# A nanobody against a DUF59 domain-containing protein

The target is a DUF59 domain-containing protein from Thermoprotei.

Target sequence: MTENRKTGRYRIFNTEIRKILRDATKIYNKYRSPEANAKILRIEDEILIVRFDGSFCETCGINDWIDDFRYQLMNMGINTEIKEIIEVDESSRIAVFRIKSFENN

Starting nanobody, numbered sequentially along the chain: QVQLVESGGALVQPGGSLRLSCAASGFTASSNSVRWYRQAPGKEREWVAGMYGEFNIISYEDSVKGRFTISRDDARNTVYLQMNSLKPEDTAVYYCNVNVGGSYWGQGTQVTVSS

Every structure and effect on binding described here is a computed estimate, and none has been measured.

## Around the target's acidic patch

The first variant carries R35K, in the binder's CDR1. R35 forms a salt bridge with target D45 and a hydrogen bond to the backbone of target E44. For this variant, the predicted affinity improves, and it becomes the current lead. K35 lies against E44 and forms salt bridges with both acids, so its compact charged tip may suit the site better than arginine's broad one. Nearby, binder S33 and Y52 gain contact with target E44, and binder I57 takes over from F55 against target I49.

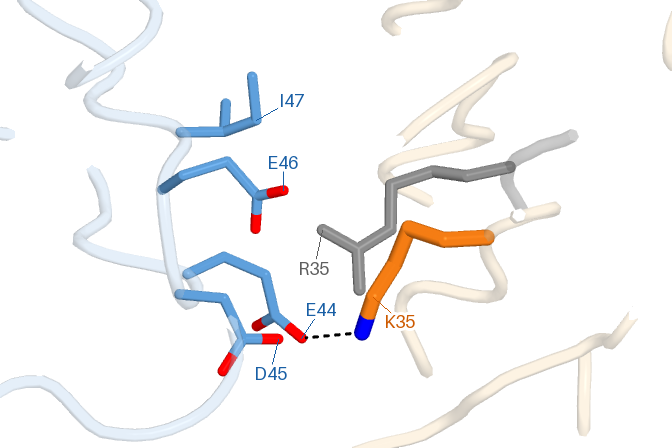
R35K near target E44, D45, E46 and I47, with the old side chain in gray, the new one in orange and target residues in blue. In every panel, a dashed line is a polar contact in that particular model; only those that persist from model to model count as bonds in the text.

Y52R changes a CDR2 tyrosine that rests against target E44, I47 and I49. For the binder carrying it, association is predicted to be strongly disfavored relative to the current lead. No reliable pose emerges. Arginine might seem a good partner for E44, but it probably covers the isoleucines less well than a ring does, and it brings positive charge near target R42.

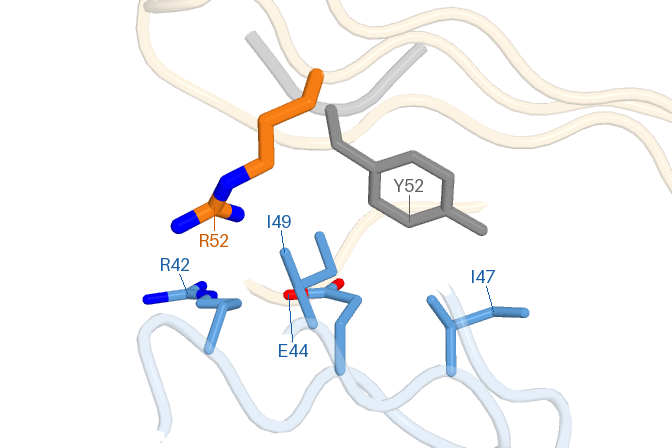
Y52R laid onto the earlier design's pose, with target R42, E44, I47 and I49.

N99L alters a CDR3 asparagine that hydrogen-bonds to target E44 and D45. Its computed effect on binding is very detrimental, and the binder cannot be placed with confidence. Leucine is close to asparagine in size but cannot form side-chain hydrogen bonds, so it likely leaves the acids beside a greasy surface with nothing to pair with.

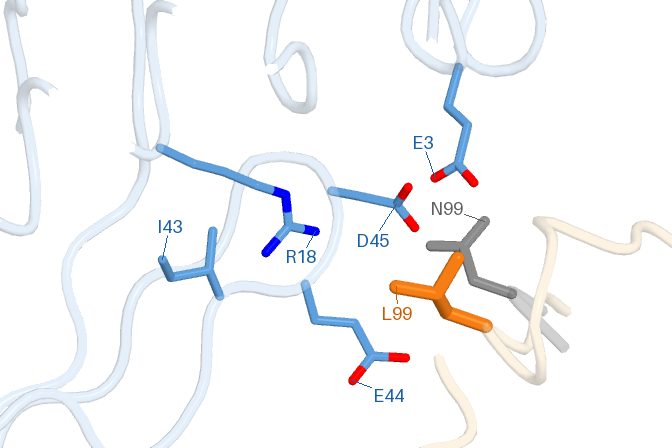
N99L with target E3, R18, I43, E44 and D45.

S103K/Y104F edits neighboring CDR3 residues. S103 only grazes target R11, and Y104 has no consistent partner. For this variant, the predicted affinity declines sharply. Its pose is uncertain, and such sparse original contacts do not explain the loss. A lysine near R11 could be repelled, or the missing tyrosine hydroxyl could matter to the loop, but the edits cannot be separated.

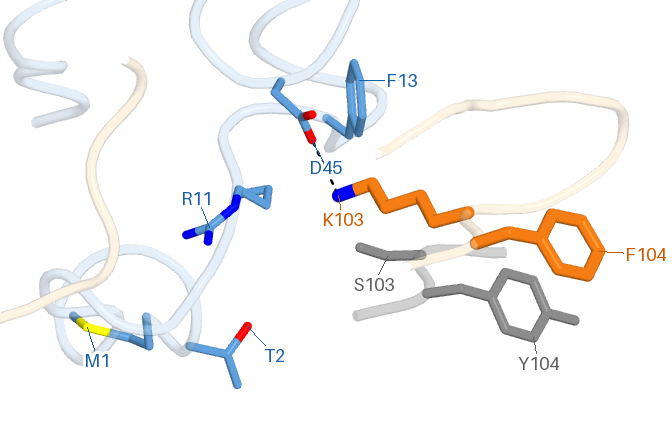
S103K/Y104F with target M1, T2, R11, F13 and D45.

N99Q lengthens the binder side chain that hydrogen-bonds to target E44 and D45. With this edit, modelled association is disfavored relative to the current lead, though less severely than with leucine. Again there is no dependable pose. Glutamine keeps the amide but holds it one carbon farther out, which suggests that placement matters as well as polarity.

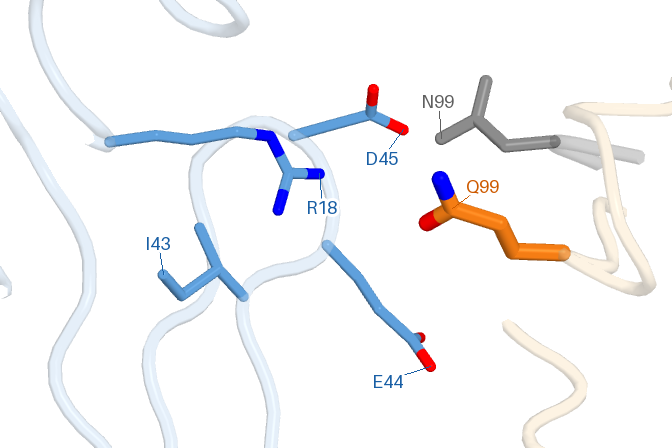
N99Q with target R18, I43, E44 and D45.

## The hydrophobic strand surface and the CDR3 contacts

F55V shrinks a CDR2 residue that leans on target L41 and R42. Its predicted effect on binding is favorable, and the current lead now carries R35K/F55V. V55 keeps L41, gives up R42 and reaches target I49, while binder E54 ends up near the like charge of target E44. A small branched side chain may settle against these aliphatic strand residues more easily than a bulky ring, enough to outweigh any repulsion.

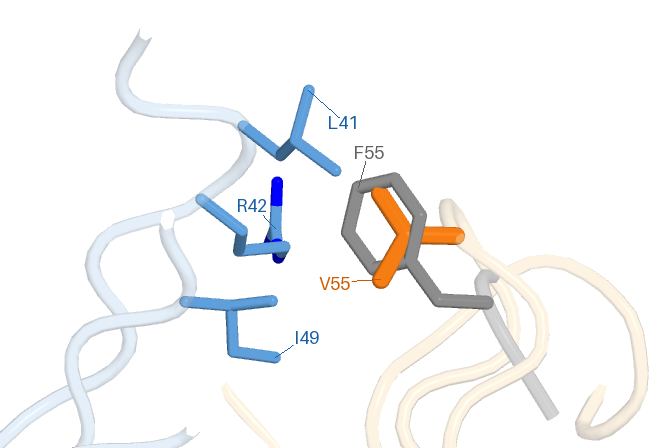
F55V with target L41, R42 and I49.

N99R replaces the binder's neutral hydrogen-bonding partner for target E44 and D45 with a positive residue. For this variant, the computed affinity declines steeply, and no trustworthy pose is found. Opposite charge is evidently not enough. Arginine is probably too long for the space, and binder K35 already pairs with these acids.

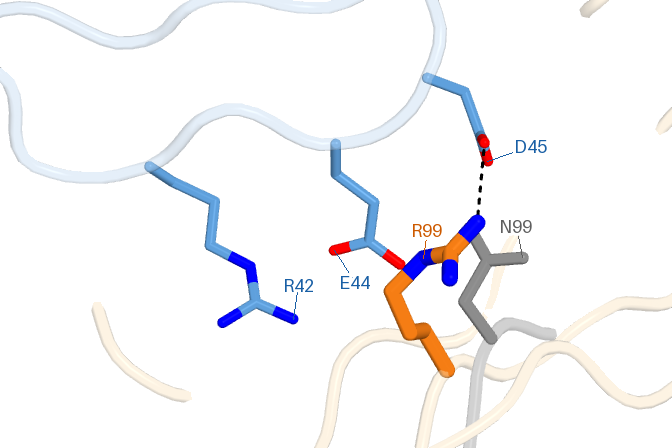
N99R with target R42, E44 and D45.

N99L comes up again, now in the V55 background, removing the same amide from target E44 and D45. Predicted association is heavily disfavored relative to the current lead, and the placement is once more unreliable. The change in CDR2 does not appear to make those hydrogen bonds dispensable.

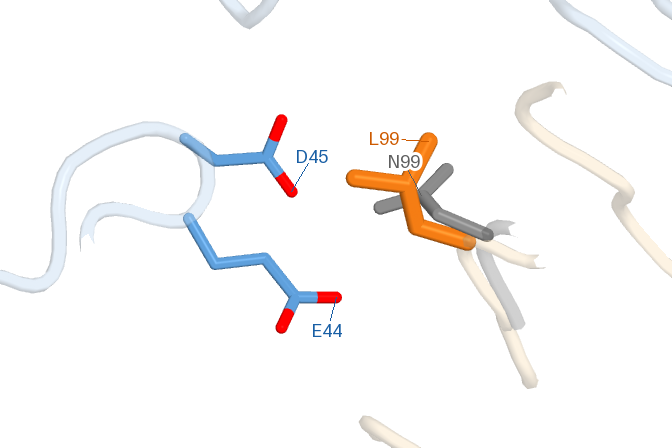
N99L with target E44 and D45.

Y52F/I58L makes conservative edits in CDR2, where Y52 contacts target E44, I47 and I49, and I58 brushes target E84. The modelled effect on binding is strongly detrimental. F52 keeps the isoleucines but loses E44, and L58 still only skims E84. Binder S33 trades its packing against E44 for a hydrogen bond, I57 leaves target I49, and S59 loses its hydrogen bond to E84.

The tyrosine hydroxyl may help seat the loop beside E44, or leucine may disturb the strand that carries binder residues 57 to 59. Neither edit is tested alone, so the cause remains open.

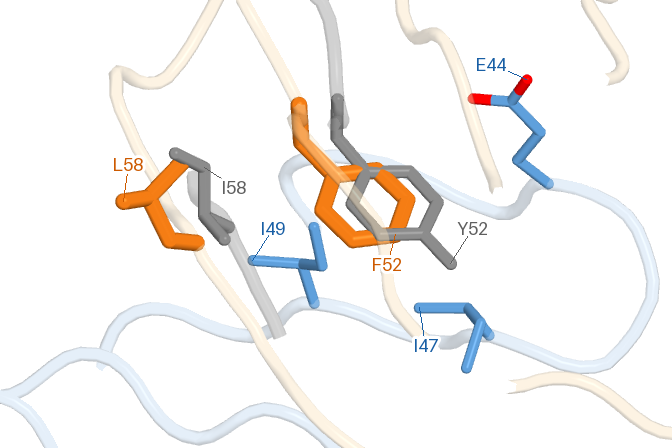
Y52F/I58L with target E44, I47 and I49.

I57V/S103E combines edits in CDR2 and CDR3. I57 sits against target I49, I86 and I94, while S103 has no lasting contact in the current lead. For this variant, the predicted affinity improves, and both edits are carried forward. V57 retains I49 and I86 but lets go of I94, and E103 lightly touches target K6 and R9. Valine may fit the hydrophobic patch more comfortably, and glutamate may be attracted to that basic loop, but the gain belongs to the pair.

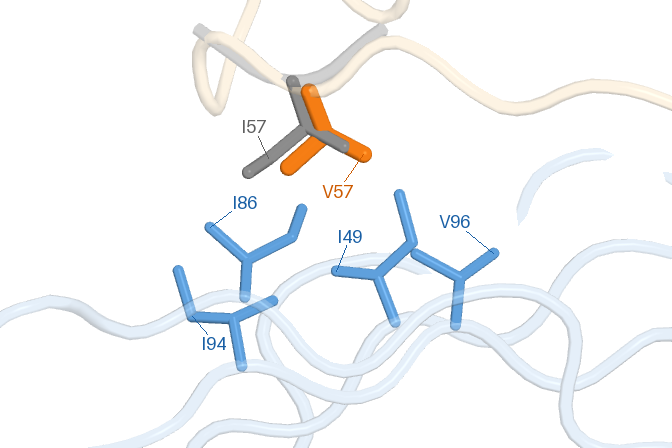
I57V with target I49, I86, I94 and V96.

## The outer parts of CDR1 and CDR2

A29V/G53S enlarges a residue in each of these loops, neither of which has a steady target contact. For the binder carrying both, predicted association is on par with the current lead, which stays in place. The pose shifts, yet neither new side chain finds a partner, so the movement seems to bring no net benefit.

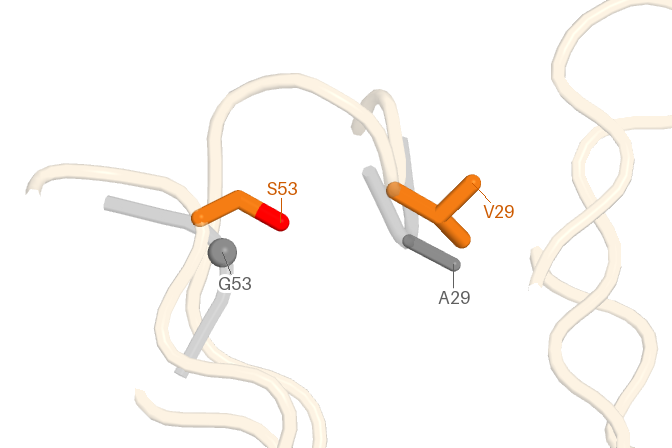
A29V/G53S, with no target residue close enough to draw.

S31T adds a methyl group to a CDR1 serine that makes no consistent contact. Its computed effect on binding is neutral, and it is not kept. T31 also stays clear of the target, presumably leaving the added group with nothing to do at the interface.

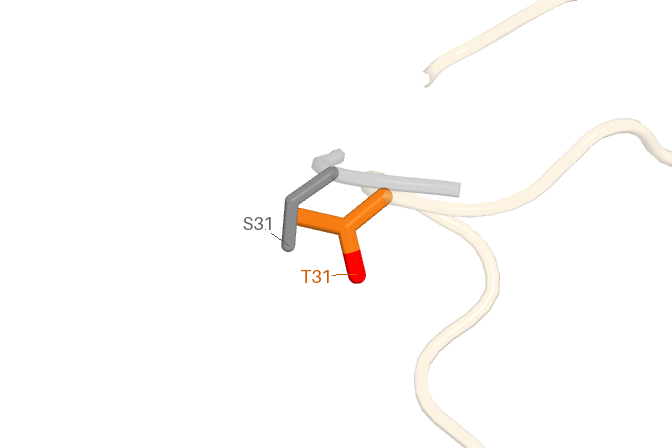
S31T, with no target residue within drawing range.

A29V is next tried alone, replacing the CDR1 alanine that stands apart from the target. For this variant, the predicted affinity holds steady, and the current lead is unchanged. Valine gains no contact, and extra hydrophobic surface is unlikely to help unless it has something to bury against.

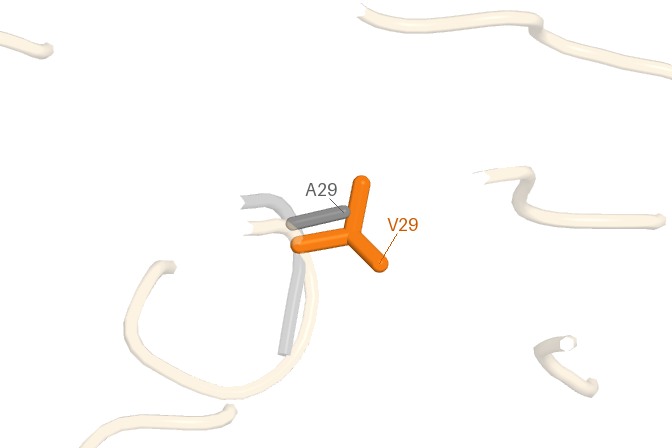
A29V, with no target residue near enough to show.

G53S alone gives a side chain to the CDR2 glycine, which has no regular partner. Modelled association is on par with the current lead, so glycine stays. S53 does not engage the target either. Together with the A29V result, this suggests that the combined variant was not hiding a gain cancelled by a loss.

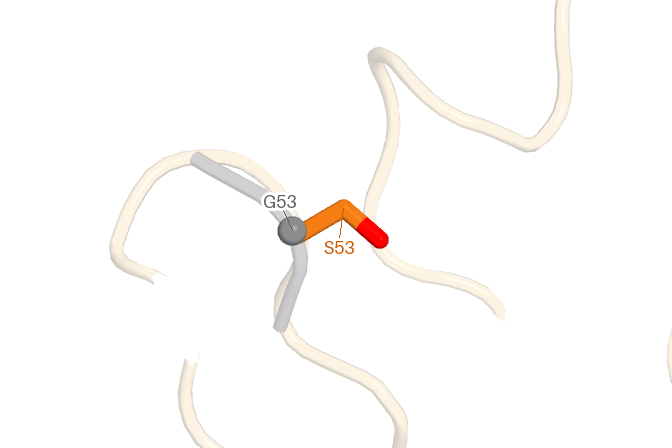
G53S, with no target residue close enough to appear.

## CDR3 charge and the target strand around E84

N99D/E103D puts aspartate at both CDR3 positions. N99 hydrogen-bonds to target E44 and D45, and E103 makes glancing contact with target K6 and R9. The predicted effect on binding is detrimental. Those contacts disappear, both aspartates lie near target D45, and binder Q107 picks up contact with target M1. Repulsion from D45 is a plausible cause, as is the loss of asparagine's hydrogen-bond donor, though each edit's share is unknown.

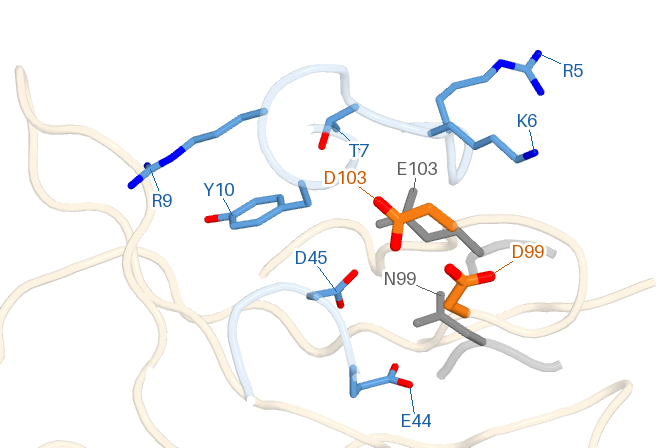
N99D/E103D with target R5, K6, T7, R9, Y10, E44 and D45.

S59N changes a CDR2 serine that hydrogen-bonds to target E84 and nestles against both E84 and V96. For this variant, the computed affinity declines greatly, and no convincing pose is obtained. Asparagine can hydrogen-bond too, so the likelier trouble is its greater size and different geometry in a close-fitting spot.

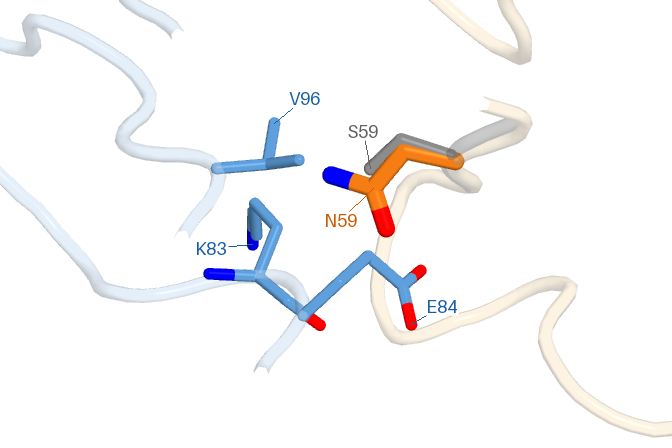
S59N laid onto the earlier design's pose, with target K83, E84 and V96.

S59Y swaps the same serine, beside target E84 and V96, for an aromatic residue. Predicted association is strongly disfavored relative to the current lead, with the pose again unresolved. Tyrosine keeps a hydroxyl but carries it at the far end of a large ring. Both substitutions are consistent with a site that has room only for a small side chain.

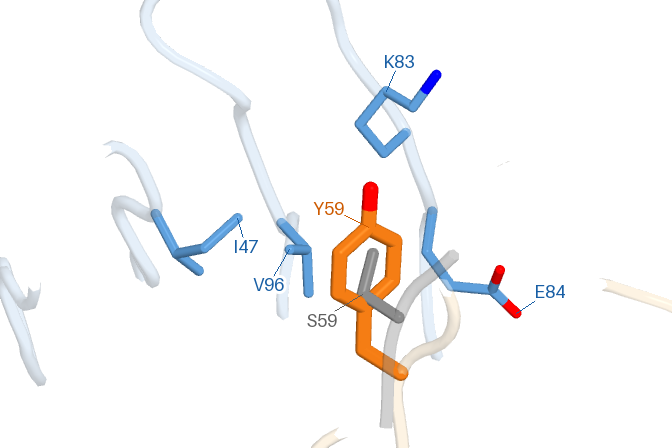
S59Y with target I47, K83, E84 and V96.

A29L/E103S enlarges the CDR1 alanine that has no target partner and reverts the CDR3 glutamate that skims target K6 and R9. The modelled effect on binding is detrimental. Neither new residue holds a contact. Binder Y60 loses its backbone hydrogen bond to target E84, and binder E54 moves away from target E44. Since A29V is neutral, losing the glutamate is a reasonable suspect, but leucine is larger than valine and could also contribute.

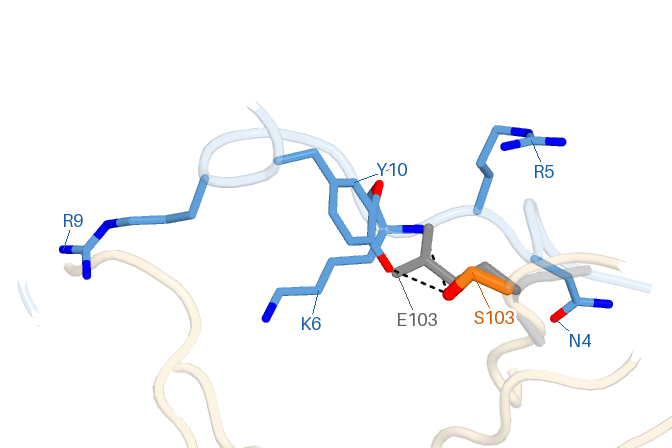
E103S with target N4, R5, K6, R9 and Y10.

I58V trims a CDR2 residue that makes only marginal contact with target E84. For this variant, the predicted affinity holds steady, and the edit is not adopted. V58 touches E84 just as lightly, suggesting that the removed carbon adds little to the interface.

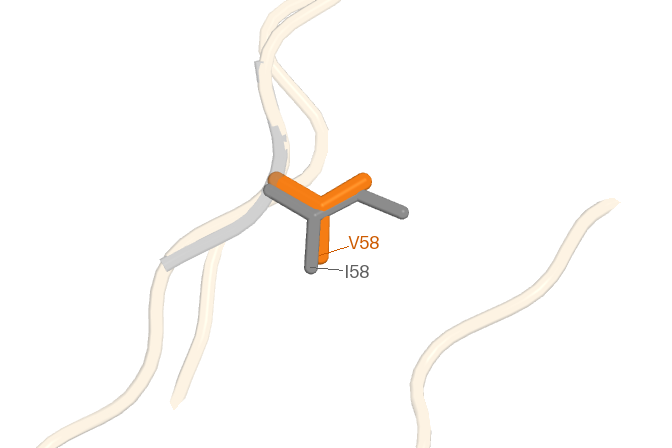
I58V, with no target residue close enough to draw.

## The assembled interface

The best design overall carries R35K/F55V/I57V/S103E. It is predicted to bind far better than the starting nanobody, and its interface is modelled with confidence.

Final sequence: QVQLVESGGALVQPGGSLRLSCAASGFTASSNSVKWYRQAPGKEREWVAGMYGEVNVISYEDSVKGRFTISRDDARNTVYLQMNSLKPEDTAVYYCNVNVGGEYWGQGTQVTVSS

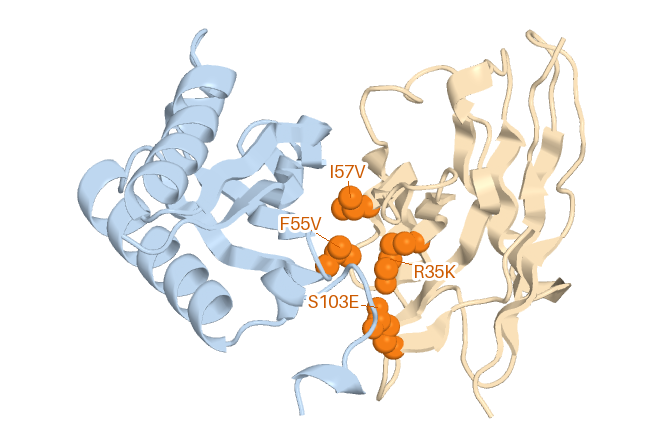
The whole final complex, with the target in pale blue, the binder in pale orange and the side chains that differ from the start as orange spheres.

At the target's acidic E44 and D45, the predictions favor lysine at binder position 35 and a short, neutral amide at 99. Leucine, glutamine and arginine at 99 all fare worse, as does the variant containing aspartate there. Around this patch, binder S33 and E54 engage target R42, and binder Y37 hydrogen-bonds to target E46.

Over the hydrophobic strand residues I47, I49 and I86 of the target, the predictions favor keeping binder Y52, with a small aliphatic residue at 55. Valine also serves at 57, though its benefit is seen only together with E103. That glutamate lies at the fringe near target K6 and R9, and its own contribution is tentative.

At target E84 and V96, the favored partner is the small hydroxyl side chain of binder S59. The neighboring framework contacts are never edited, so their importance is untested: binder W47 lies against target E46, I47, K83 and R98, binder E61 and D62 pair with target K83, E61 also reaches R98, and binder K65 pairs with E84.

The predictions argue against enlarging binder position 59, replacing N99, putting arginine at 52, or assuming that conservative pairs such as Y52F/I58L are harmless. Small single edits at 29, 31, 53 and 58 offer little. This target appears to want side chains whose length and shape fit each site as closely as their chemistry does.